# Reshaping an antibody against VapD

An arginine on a helix of VapD, an endoribonuclease from Pseudomonadota, gave this site its character: a positive charge on a long arm, right beside a phenylalanine. Facing it was an antibody Fv. Every structure and outcome here reflects how a predictive model saw the interface, and none was measured at the bench.

The target: MFAIAFDLVVADTTKNHPKGVAQAYADIRNTLTRFGFEWRQGSLYTTDKDDLANLFAAIMALKALPWFPASVRDIRAFKIEHWSDFTTLVKN

The starting antibody: VH: QVQLVQSGAEVKKPGASVKVSCKASGYTFTDYFNHWVRQAPGQGLEWMGYIYPKYDVEKYNEKFKGKATMTSDTSASTAYMELSSLRSDDTAVYYCAREDLSSYFALDYWGQGTTVTVSS VL: DIVMTQSPSTLSASVGDRVTITCKASQSIEGFVAWYQQKPGKAPKLLISDADSLESGVPSRFSGSGSGTEFTLTISSLQPDDFATYFCQQSFFLPWTFGQGTKLEIK

Predicted structure:
Amino acid sequence: MFAIAFDLVVADTTKNHPKGVAQAYADIRNTLTRFGFEWRQGSLYTTDKDDLANLFAAIMALKALPWFPASVRDIRAFKIEHWSDFTTLVKN
Amino acid sequence: QVQLVQSGAEVKKPGASVKVSCKASGYTFTDYFNHWVRQAPGQGLEWMGYIYPKYDVEKYNEKFKGKATMTSDTSASTAYMELSSLRSDDTAVYYCAREDLSSYFALDYWGQGTTVTVSS
Amino acid sequence: DIVMTQSPSTLSASVGDRVTITCKASQSIEGFVAWYQQKPGKAPKLLISDADSLESGVPSRFSGSGSGTEFTLTISSLQPDDFATYFCQQSFFLPWTFGQGTKLEIK
């Protein structure tokens, strides 16, 4: 399972994206879902596809968004075996 | 200038296959998503799927899995869609269309369409 | 799948009229709407992307607006070349889906 995690610089994203930060996150979601990535929380997406070429294609698709290179602080990918949601456990 | 030129009209019998081509010019073919959209007679537009040739990434509308196969020949800047086991309700105009990688939101250039008629 | 419902299905109008075509999504698609014009026997032509961004070479009498679930295409002063079928399309969820079309006819 691959994961992508990124941070946007809010000030740069506001400057560079024609429709603002909320739309910027929506654009990223729309882009990554095309490569089988699912939103988990914040700026974290995961995919069950065990395919490094697909991961690279997803990263390059984000790079192609005109506002993204100048607005992203960092973007990292990593391989994980499992993802778990402990929210209910912690809040109850 | 950007152009997508599709192969000519096809008349097929039920059970046959057809392969529609879409030749791109005026841009770097591998840098863009190639989409297929169908329009049955008197009906609206249906999205069939896309292929991204540079990274061999593809996505099918679930409705057309098993019916359609999308491929490309990057050396010829040409996308292909093959329809198998043709039925009369596969009669439609089939369009190829380009999506700019920098704007994943719309189909900015379309081929002229290929009419596929399936009749007994 | 997201259902895109256009209204009206057919619209009769005269040259010089202001017309509005509405497209409603079955759930929020934010601003991820495109509008296309299609003339008989021709491929669709992209008019508007991102709900309100006019494509290069498209006349300024065309405009789009909306967000969430409701979107409009407006032609401020109809010209003879504008009689066609218009489609909205959402690109927020896969599969991409189109509205059923609005046929704009001369009165």

Antibody residues carry H: or L: for the heavy or light chain, and target residues have no prefix. Numbering is sequential along each chain.

## Round 1

We begin with H:Phe33 to His, L:Phe32 to Tyr, L:Asp50 to Asn and L:Asp52 to Ile. The heavy-chain ring had touched Phe35, the light-chain ring Gln23, Ala26 and Asn30, and both aspartates Lys19.

Predicted binding was far weaker, with no reliable pose. Removing the charge that paired L:Asp52 with Lys19 may have contributed.

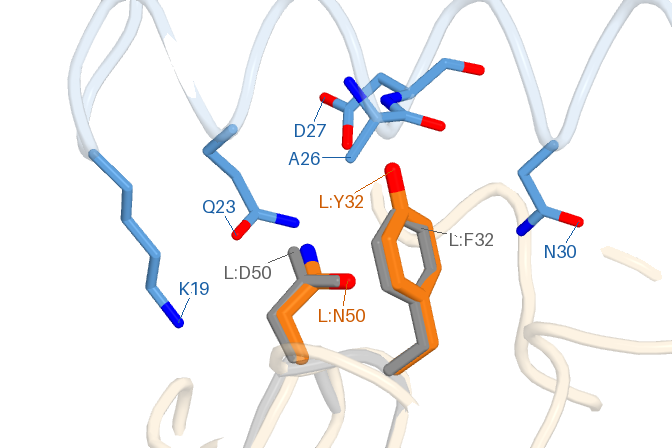
L:Phe32 to Tyr and L:Asp50 to Asn are overlaid on the earlier pose, old side chains gray, new ones orange, and target residues including Lys19 and Gln23 blue. Here and below, any dashes link polar atoms that lie close in one sampled model; a bond that most other predictions lack is treated as absent in the text.

## Round 2

Next came H:Tyr52 to Glu, H:Asp56 to Asn and H:Ser102 to Ala. The tyrosine had rested on Phe35 and the serine on Pro66, while the aspartate had no steady partner.

The variant ranked far worse. It could not be placed confidently, leaving the cause unclear.

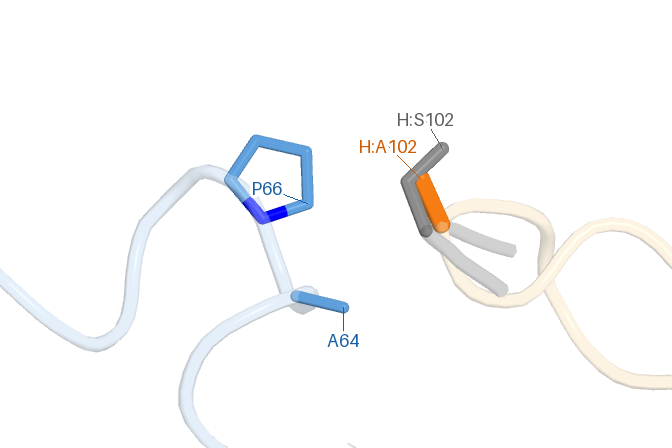
H:Ser102 to Ala, near Ala64 and Pro66.

## Round 3

H:Tyr55 to Trp enlarged a ring lying against Phe56, Ala57 and Met60. L:Phe92 to Met and L:Phe93 to Glu replaced rings that held and grazed Arg29, respectively.

Predicted binding was essentially unchanged. Tryptophan kept the same partners, and a new salt bridge from L:Glu30 to Arg29 perhaps offset the fading contacts at the two light-chain positions.

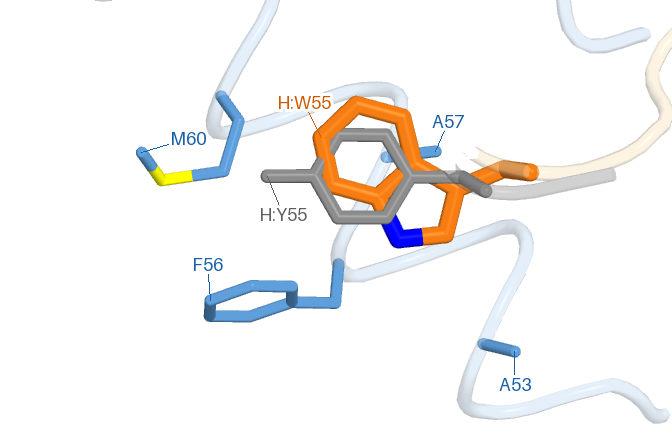
H:Tyr55 to Trp, beside Phe56, Ala57 and Met60.

## Round 4

This round combined H:Tyr52 to Met at Phe35, L:Phe92 to Trp at Arg29, and H:Glu99 to Tyr at the salt bridge with our arginine, Arg34.

Predicted affinity decreased, and no dependable pose emerged. Leaving Arg34 without its countercharge was a plausible cause.

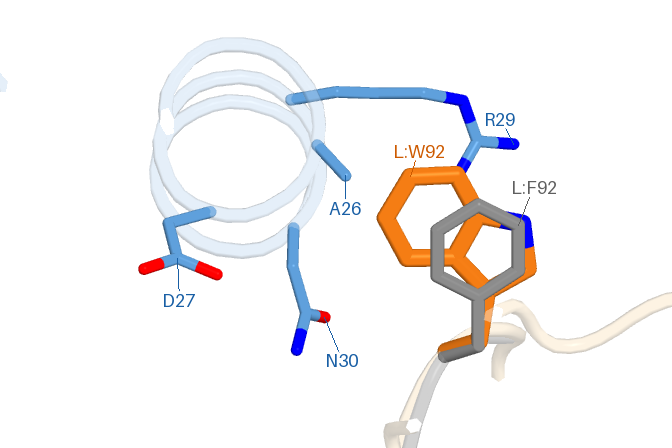
L:Phe92 to Trp, overlaid on the earlier pose near Arg29 and Asn30.

## Round 5

H:Leu101 to Phe and H:Tyr104 to Trp came with L:Leu94 to Trp and L:Trp96 to Tyr. H:Leu101 had touched Ala61 and Ala64, and H:Tyr104 had met Thr31, Leu65 and Arg34. The light-chain pair had only brushed Thr33 and Arg34.

The design ranked far worse and had no convincing pose. Three larger side chains may have crowded the interface.

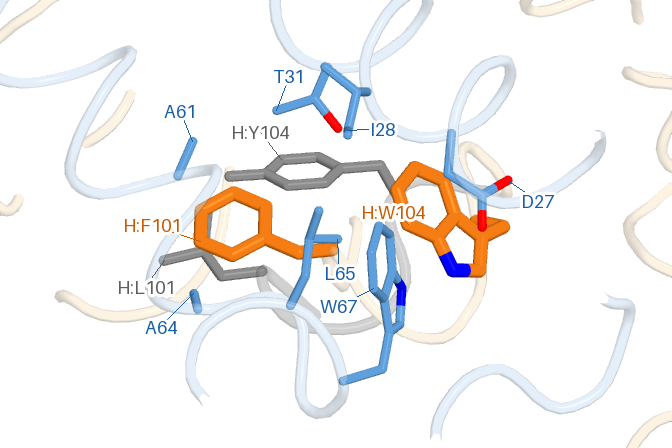
H:Tyr104 to Trp and H:Leu101 to Phe, near Thr31, Ala61 and Leu65.

## Round 6

Now consider H:Val57 to Met, L:Phe92 to Ser and L:Trp96 to Tyr. The originals had contacted Phe35, Arg29 and, faintly, Arg34.

Predicted binding stayed about the same, so the starting antibody remained the working design. Methionine still met Phe35, and tyrosine hydrogen-bonded to Arg34. Serine kept the backbone bond to Arg29 and added its own, suggesting that polar contacts could replace the ring's packing.

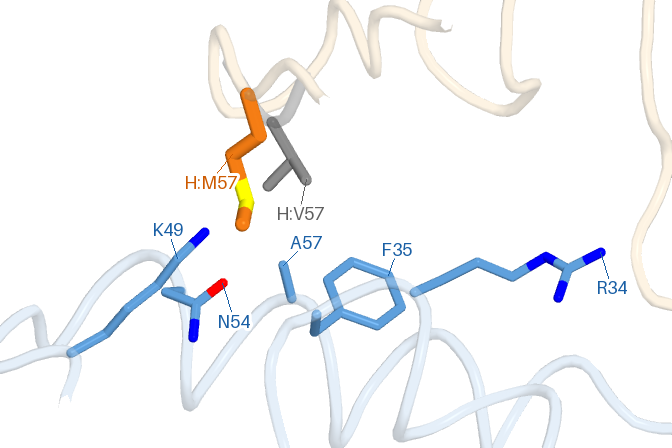
H:Val57 to Met, near Phe35 and Lys49.

## Round 7

These substitutions all lay in the light chain: L:Glu30 to Leu, L:Gly31 to Ala, L:Phe32 to Ser and L:Trp96 to Met. The phenylalanine had covered Gln23, Ala26 and Asn30, while the others made little or no contact.

Predicted affinity increased greatly, and this became the working design. L:Leu30 settled against Ala22 and Gln23, L:Ala31 touched Lys19 and made a backbone hydrogen bond to Gln23, and L:Ser32 also bonded to Gln23. L:Met96 merely grazed Arg34. Removing the bulky ring probably let the loop fit the helix more closely, although no substitution was tested alone.

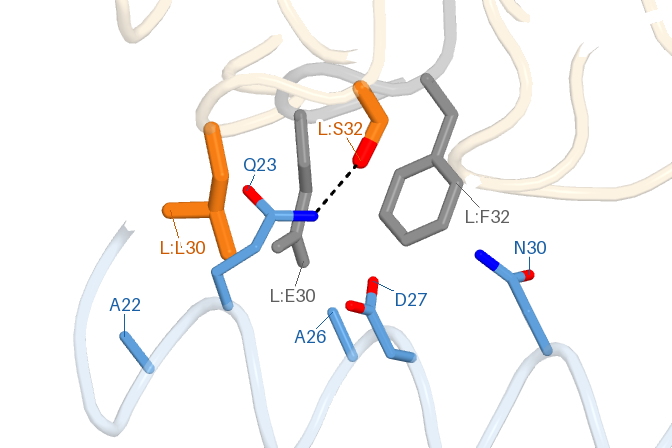
L:Phe32 to Ser and L:Glu30 to Leu, beside Ala22, Gln23 and Ala26.

## Round 8

H:Asp56 to Asn and H:Glu58 to Ile changed residues without steady partners. H:Leu101 to Ile changed one that now lay against Thr31 and Arg34.

Predicted binding was about unchanged, and nothing was kept. H:Ile101 touched Thr31 and Ala61, apparently an even trade, while the other two stayed unengaged.

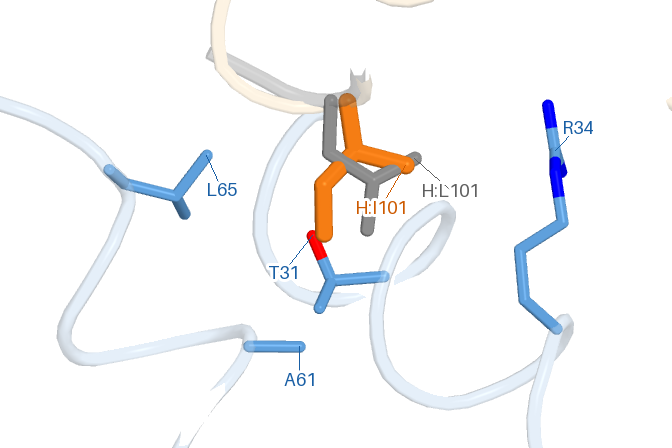
H:Leu101 to Ile, among Thr31, Arg34 and Ala61.

## Round 9

Here we had H:Val57 to Tyr, H:Glu99 to Asp, L:Ser91 to Thr and L:Met96 to Asp. Valine and methionine had skimmed Arg34, glutamate had paired with it, and serine had made a backbone bond to Asn30.

Predicted binding was weaker. Yet the salt bridge and backbone bond survived, and tyrosine reached Arg34 and Gly36. Although H:Leu101 lost Thr31, the contacts offered no clear explanation.

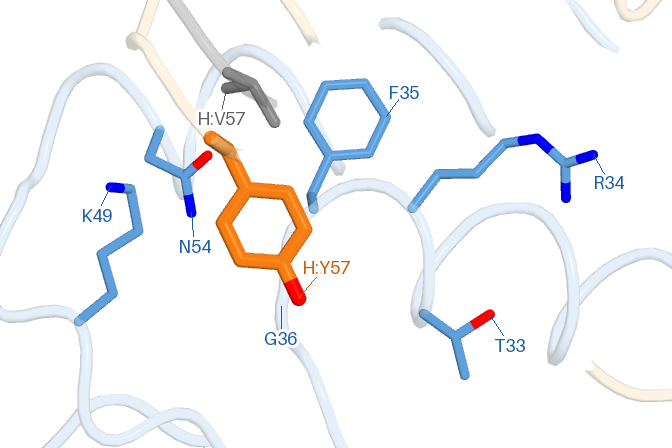
H:Val57 to Tyr, near Arg34 and Gly36.

## Round 10

H:Phe33 to Glu, H:Val57 to Tyr and H:Leu101 to Tyr all bordered Arg34. The phenylalanine had also touched Phe35, and the leucine Thr31.

Predicted affinity decreased sharply. Glutamate formed another salt bridge with Arg34, H:Tyr57 met Arg34 and Phe35, and H:Tyr101 touched Ala61. An extra charge pair seemingly could not replace the original nonpolar packing.

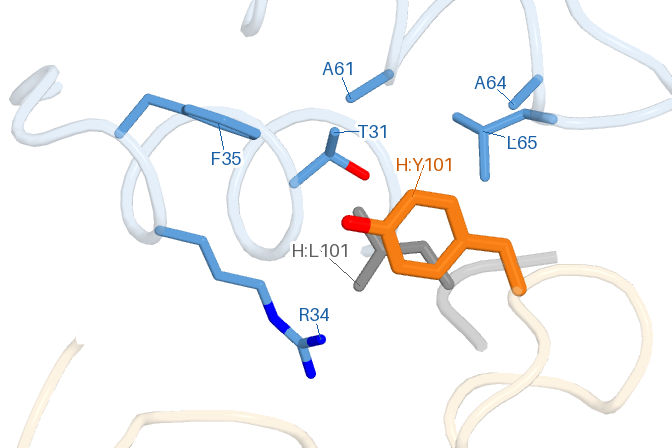
H:Leu101 to Tyr, near Thr31, Arg34 and Ala61.

## Round 11

H:Tyr52 to Met and H:Leu101 to Ile returned, joined by H:Ser103 to Gly. Tyrosine had leaned on Phe35 and leucine on Thr31 and Arg34, while serine had no lasting contact.

Predicted binding was improved, and all three entered the working design. Isoleucine touched Ala61, and H:Tyr50 gained a hydrogen bond to the Thr33 backbone. Neither methionine nor glycine held the target, so the benefit may have come indirectly, through how the loops settled.

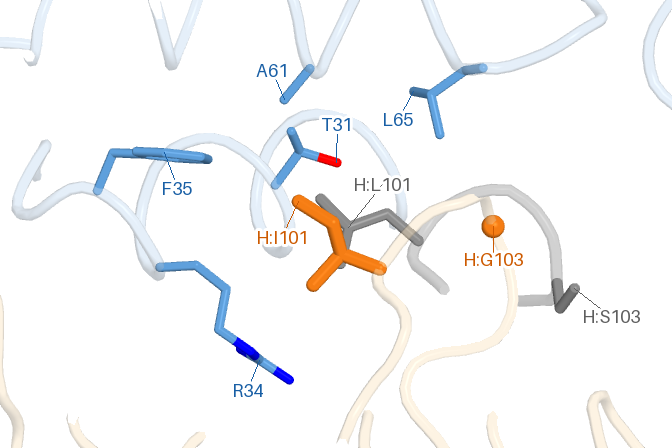
H:Leu101 to Ile and H:Ser103 to Gly, with Thr31, Arg34 and Ala61.

## Round 12

H:Glu99 to Leu replaced the partner of Arg34, and H:Gly103 to Ala a residue without steady contacts. L:Phe92 to Pro altered one that touched Ala26 and bonded through its backbone to Arg29.

The variant ranked far worse, with no trustworthy pose. Losing the salt bridge and constraining the backbone with proline were both reasonable suspects.

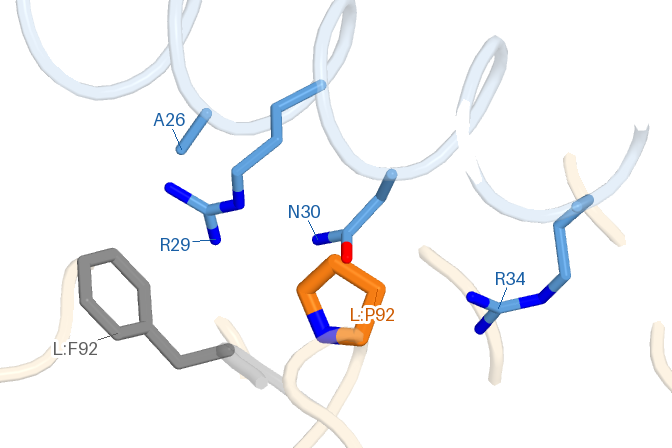
L:Phe92 to Pro, overlaid on the earlier pose near Ala26 and Arg29.

## Round 13

Next were H:Phe33 to Trp, H:Phe105 to Tyr and L:Met96 to Ile. The first ring had covered Arg34 and Phe35, the second Asp27 and Asn30, and methionine had brushed Arg34.

Predicted binding was reduced. The pose shifted: tryptophan kept only Arg34, tyrosine traded Asp27 for Arg34, and H:Tyr50 lost its bonds to the target backbone. The larger side chains may have displaced the heavy chain.

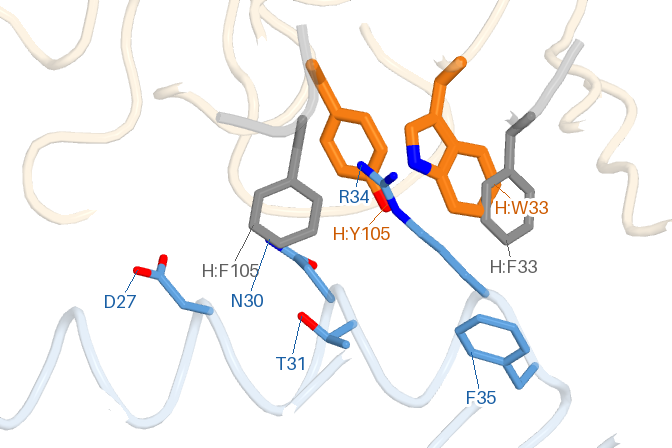
H:Phe105 to Tyr and H:Phe33 to Trp, near Asn30, Arg34 and Phe35.

## Round 14

H:Phe105 to Arg and L:Ser91 to Leu changed two partners of Asn30. L:Phe92 to Tyr and L:Phe93 to Tyr added hydroxyls to rings resting on Arg29.

Predicted binding was much weaker. The new arginine found no steady partner, leucine lost the backbone bond to Asn30, and H:Tyr50 again released the target backbone. The fit around Asn30 seemed intolerant of such changes in shape.

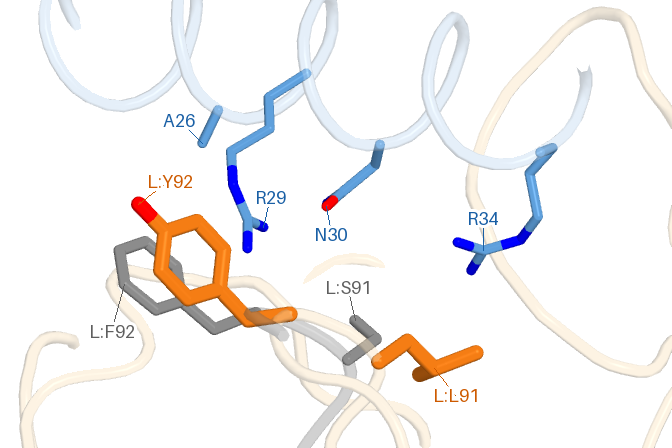
L:Phe92 to Tyr and L:Ser91 to Leu, beside Arg29 and Asn30.

## Round 15

H:Tyr55 to Phe and H:Val57 to Glu altered two neighbors of Phe35. H:Glu99 to Tyr and L:Ser32 to His replaced polar partners of Arg34 and Gln23.

The design ranked far worse, and its placement was uncertain. Likely liabilities included the missing salt bridge, a charge beside Phe35 and renewed bulk near Gln23.

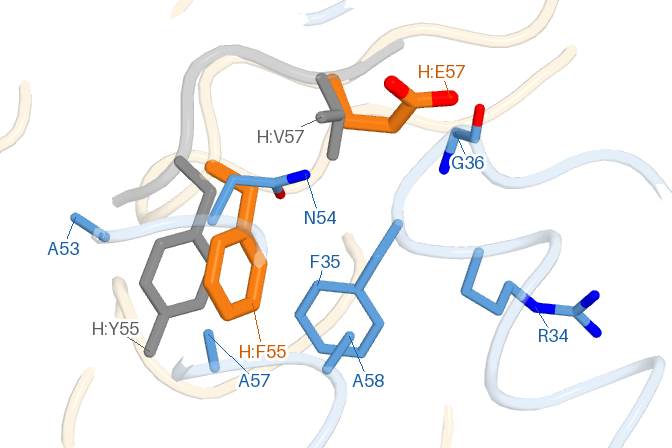
H:Tyr55 to Phe and H:Val57 to Glu, overlaid on the earlier pose near Phe35 and Ala57.

## Round 16

Three reversions, H:Gly103 to Ser, L:Leu30 to Glu and L:Ala31 to Gly, accompanied L:Phe93 to Tyr at Arg29. Leucine and alanine had together engaged Lys19, Ala22 and Gln23, while glycine had no partner.

Predicted affinity decreased steeply. Both reverted light-chain residues lost contact, and L:Ser91 lost its bond to Asn30, though tyrosine kept Arg29. L:Ser32 was still present, so the loop's fit apparently depended on its neighbors too.

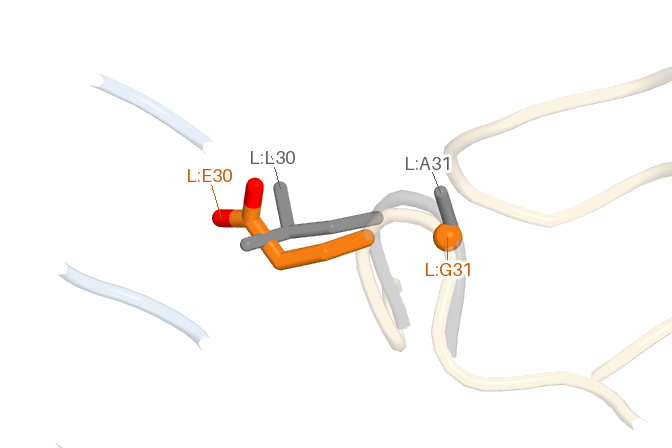
L:Leu30 to Glu and L:Ala31 to Gly, with the old binder overlaid on the new pose.

## Round 17

L:Ala31 to Leu, L:Ser91 to Gln and L:Phe93 to Tyr followed. Alanine had contacted Lys19 and Gln23, serine Asn30, and phenylalanine Arg29.

This variant ranked worse. Leucine and tyrosine kept those partners, but glutamine lost the backbone bond to Asn30, and L:Asp50 came close to Asp27. The missing bond and the like charges were both expected to hurt.

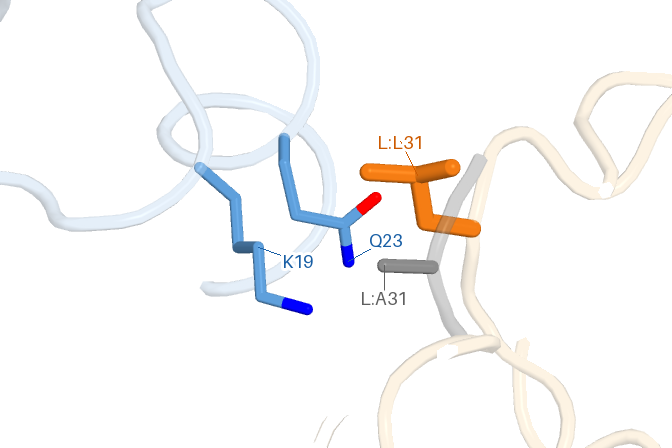
L:Ala31 to Leu, beside Lys19 and Gln23.

## Round 18

This round brought H:Asp56 to Trp, H:Phe105 to Leu and L:Phe93 to Tyr. Aspartate had grazed Lys49, H:Phe105 had covered Asp27 and Asn30, and L:Phe93 had touched Arg29.

Predicted binding was greatly reduced. Tyrosine held Arg29, but tryptophan found no partner, leucine only skimmed Asn30 and Arg34, and H:Tyr50 lost its bonds to the target backbone. Leucine probably could not reproduce the flat ring's fit against the helix.

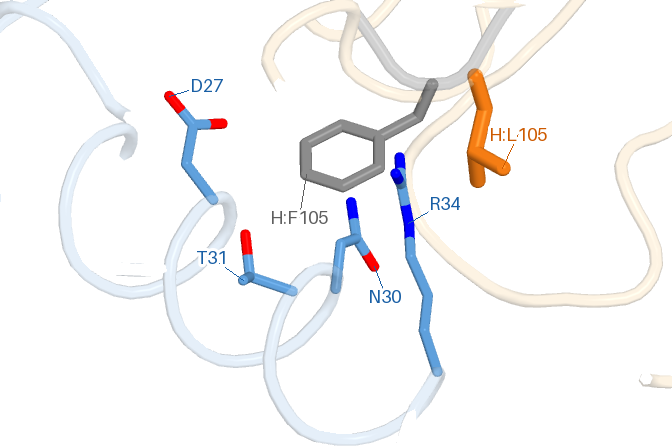
H:Phe105 to Leu, near Asp27, Asn30 and Arg34.

## What VapD wants from a binder

The best design combined the substitutions of rounds 7 and 11. It ranked far better than the start and had a confidently predicted interface.

Its sequence: VH: QVQLVQSGAEVKKPGASVKVSCKASGYTFTDYFNHWVRQAPGQGLEWMGYIMPKYDVEKYNEKFKGKATMTSDTSASTAYMELSSLRSDDTAVYYCAREDISGYFALDYWGQGTTVTVSS VL: DIVMTQSPSTLSASVGDRVTITCKASQSILASVAWYQQKPGKAPKLLISDADSLESGVPSRFSGSGSGTEFTLTISSLQPDDFATYFCQQSFFLPMTFGQGTKLEIK

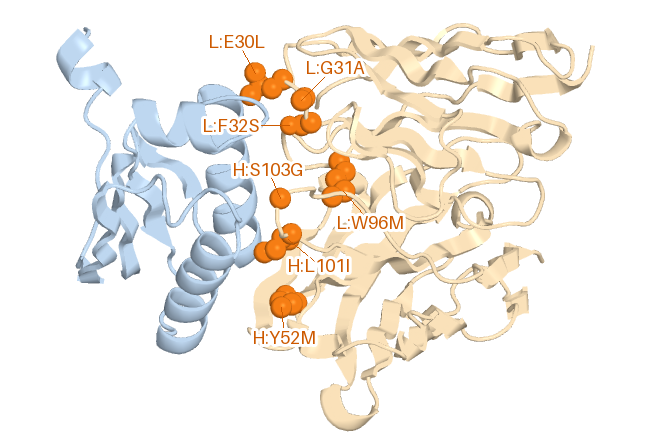
The final complex, with the target pale blue, the antibody pale orange and side chains changed from the start as orange spheres.

So we return to Arg34. The predictions favored meeting its charge with H:Glu99 and flanking it with rings: H:Phe33, which also touched Phe35, and H:Tyr50, which bonded to the Thr33 and Arg34 backbone. H:Tyr55, H:Val57 and H:Ile101 supplied nonpolar surface for Phe35, Ala57 and Ala61.

Along the helix, they favored H:Phe105 against Asp27 and Asn30, with a small L:Ser91 alongside. Around Gln23, they preferred nonpolar L:Leu30 together with compact L:Ala31 and polar L:Ser32. L:Asp50 and L:Asp52 held Lys19, while L:Phe92 and L:Phe93 covered Arg29, which accepted some alternatives.

The predictions disfavored removing the acid opposite Arg34, replacing H:Phe33 or H:Phe105, and enlarging L:Ser32 or L:Ser91. Every design containing L:Phe93 to Tyr also ranked worse, though its own part was unclear. Because substitutions always came in groups, these preferences remain inferences about combinations.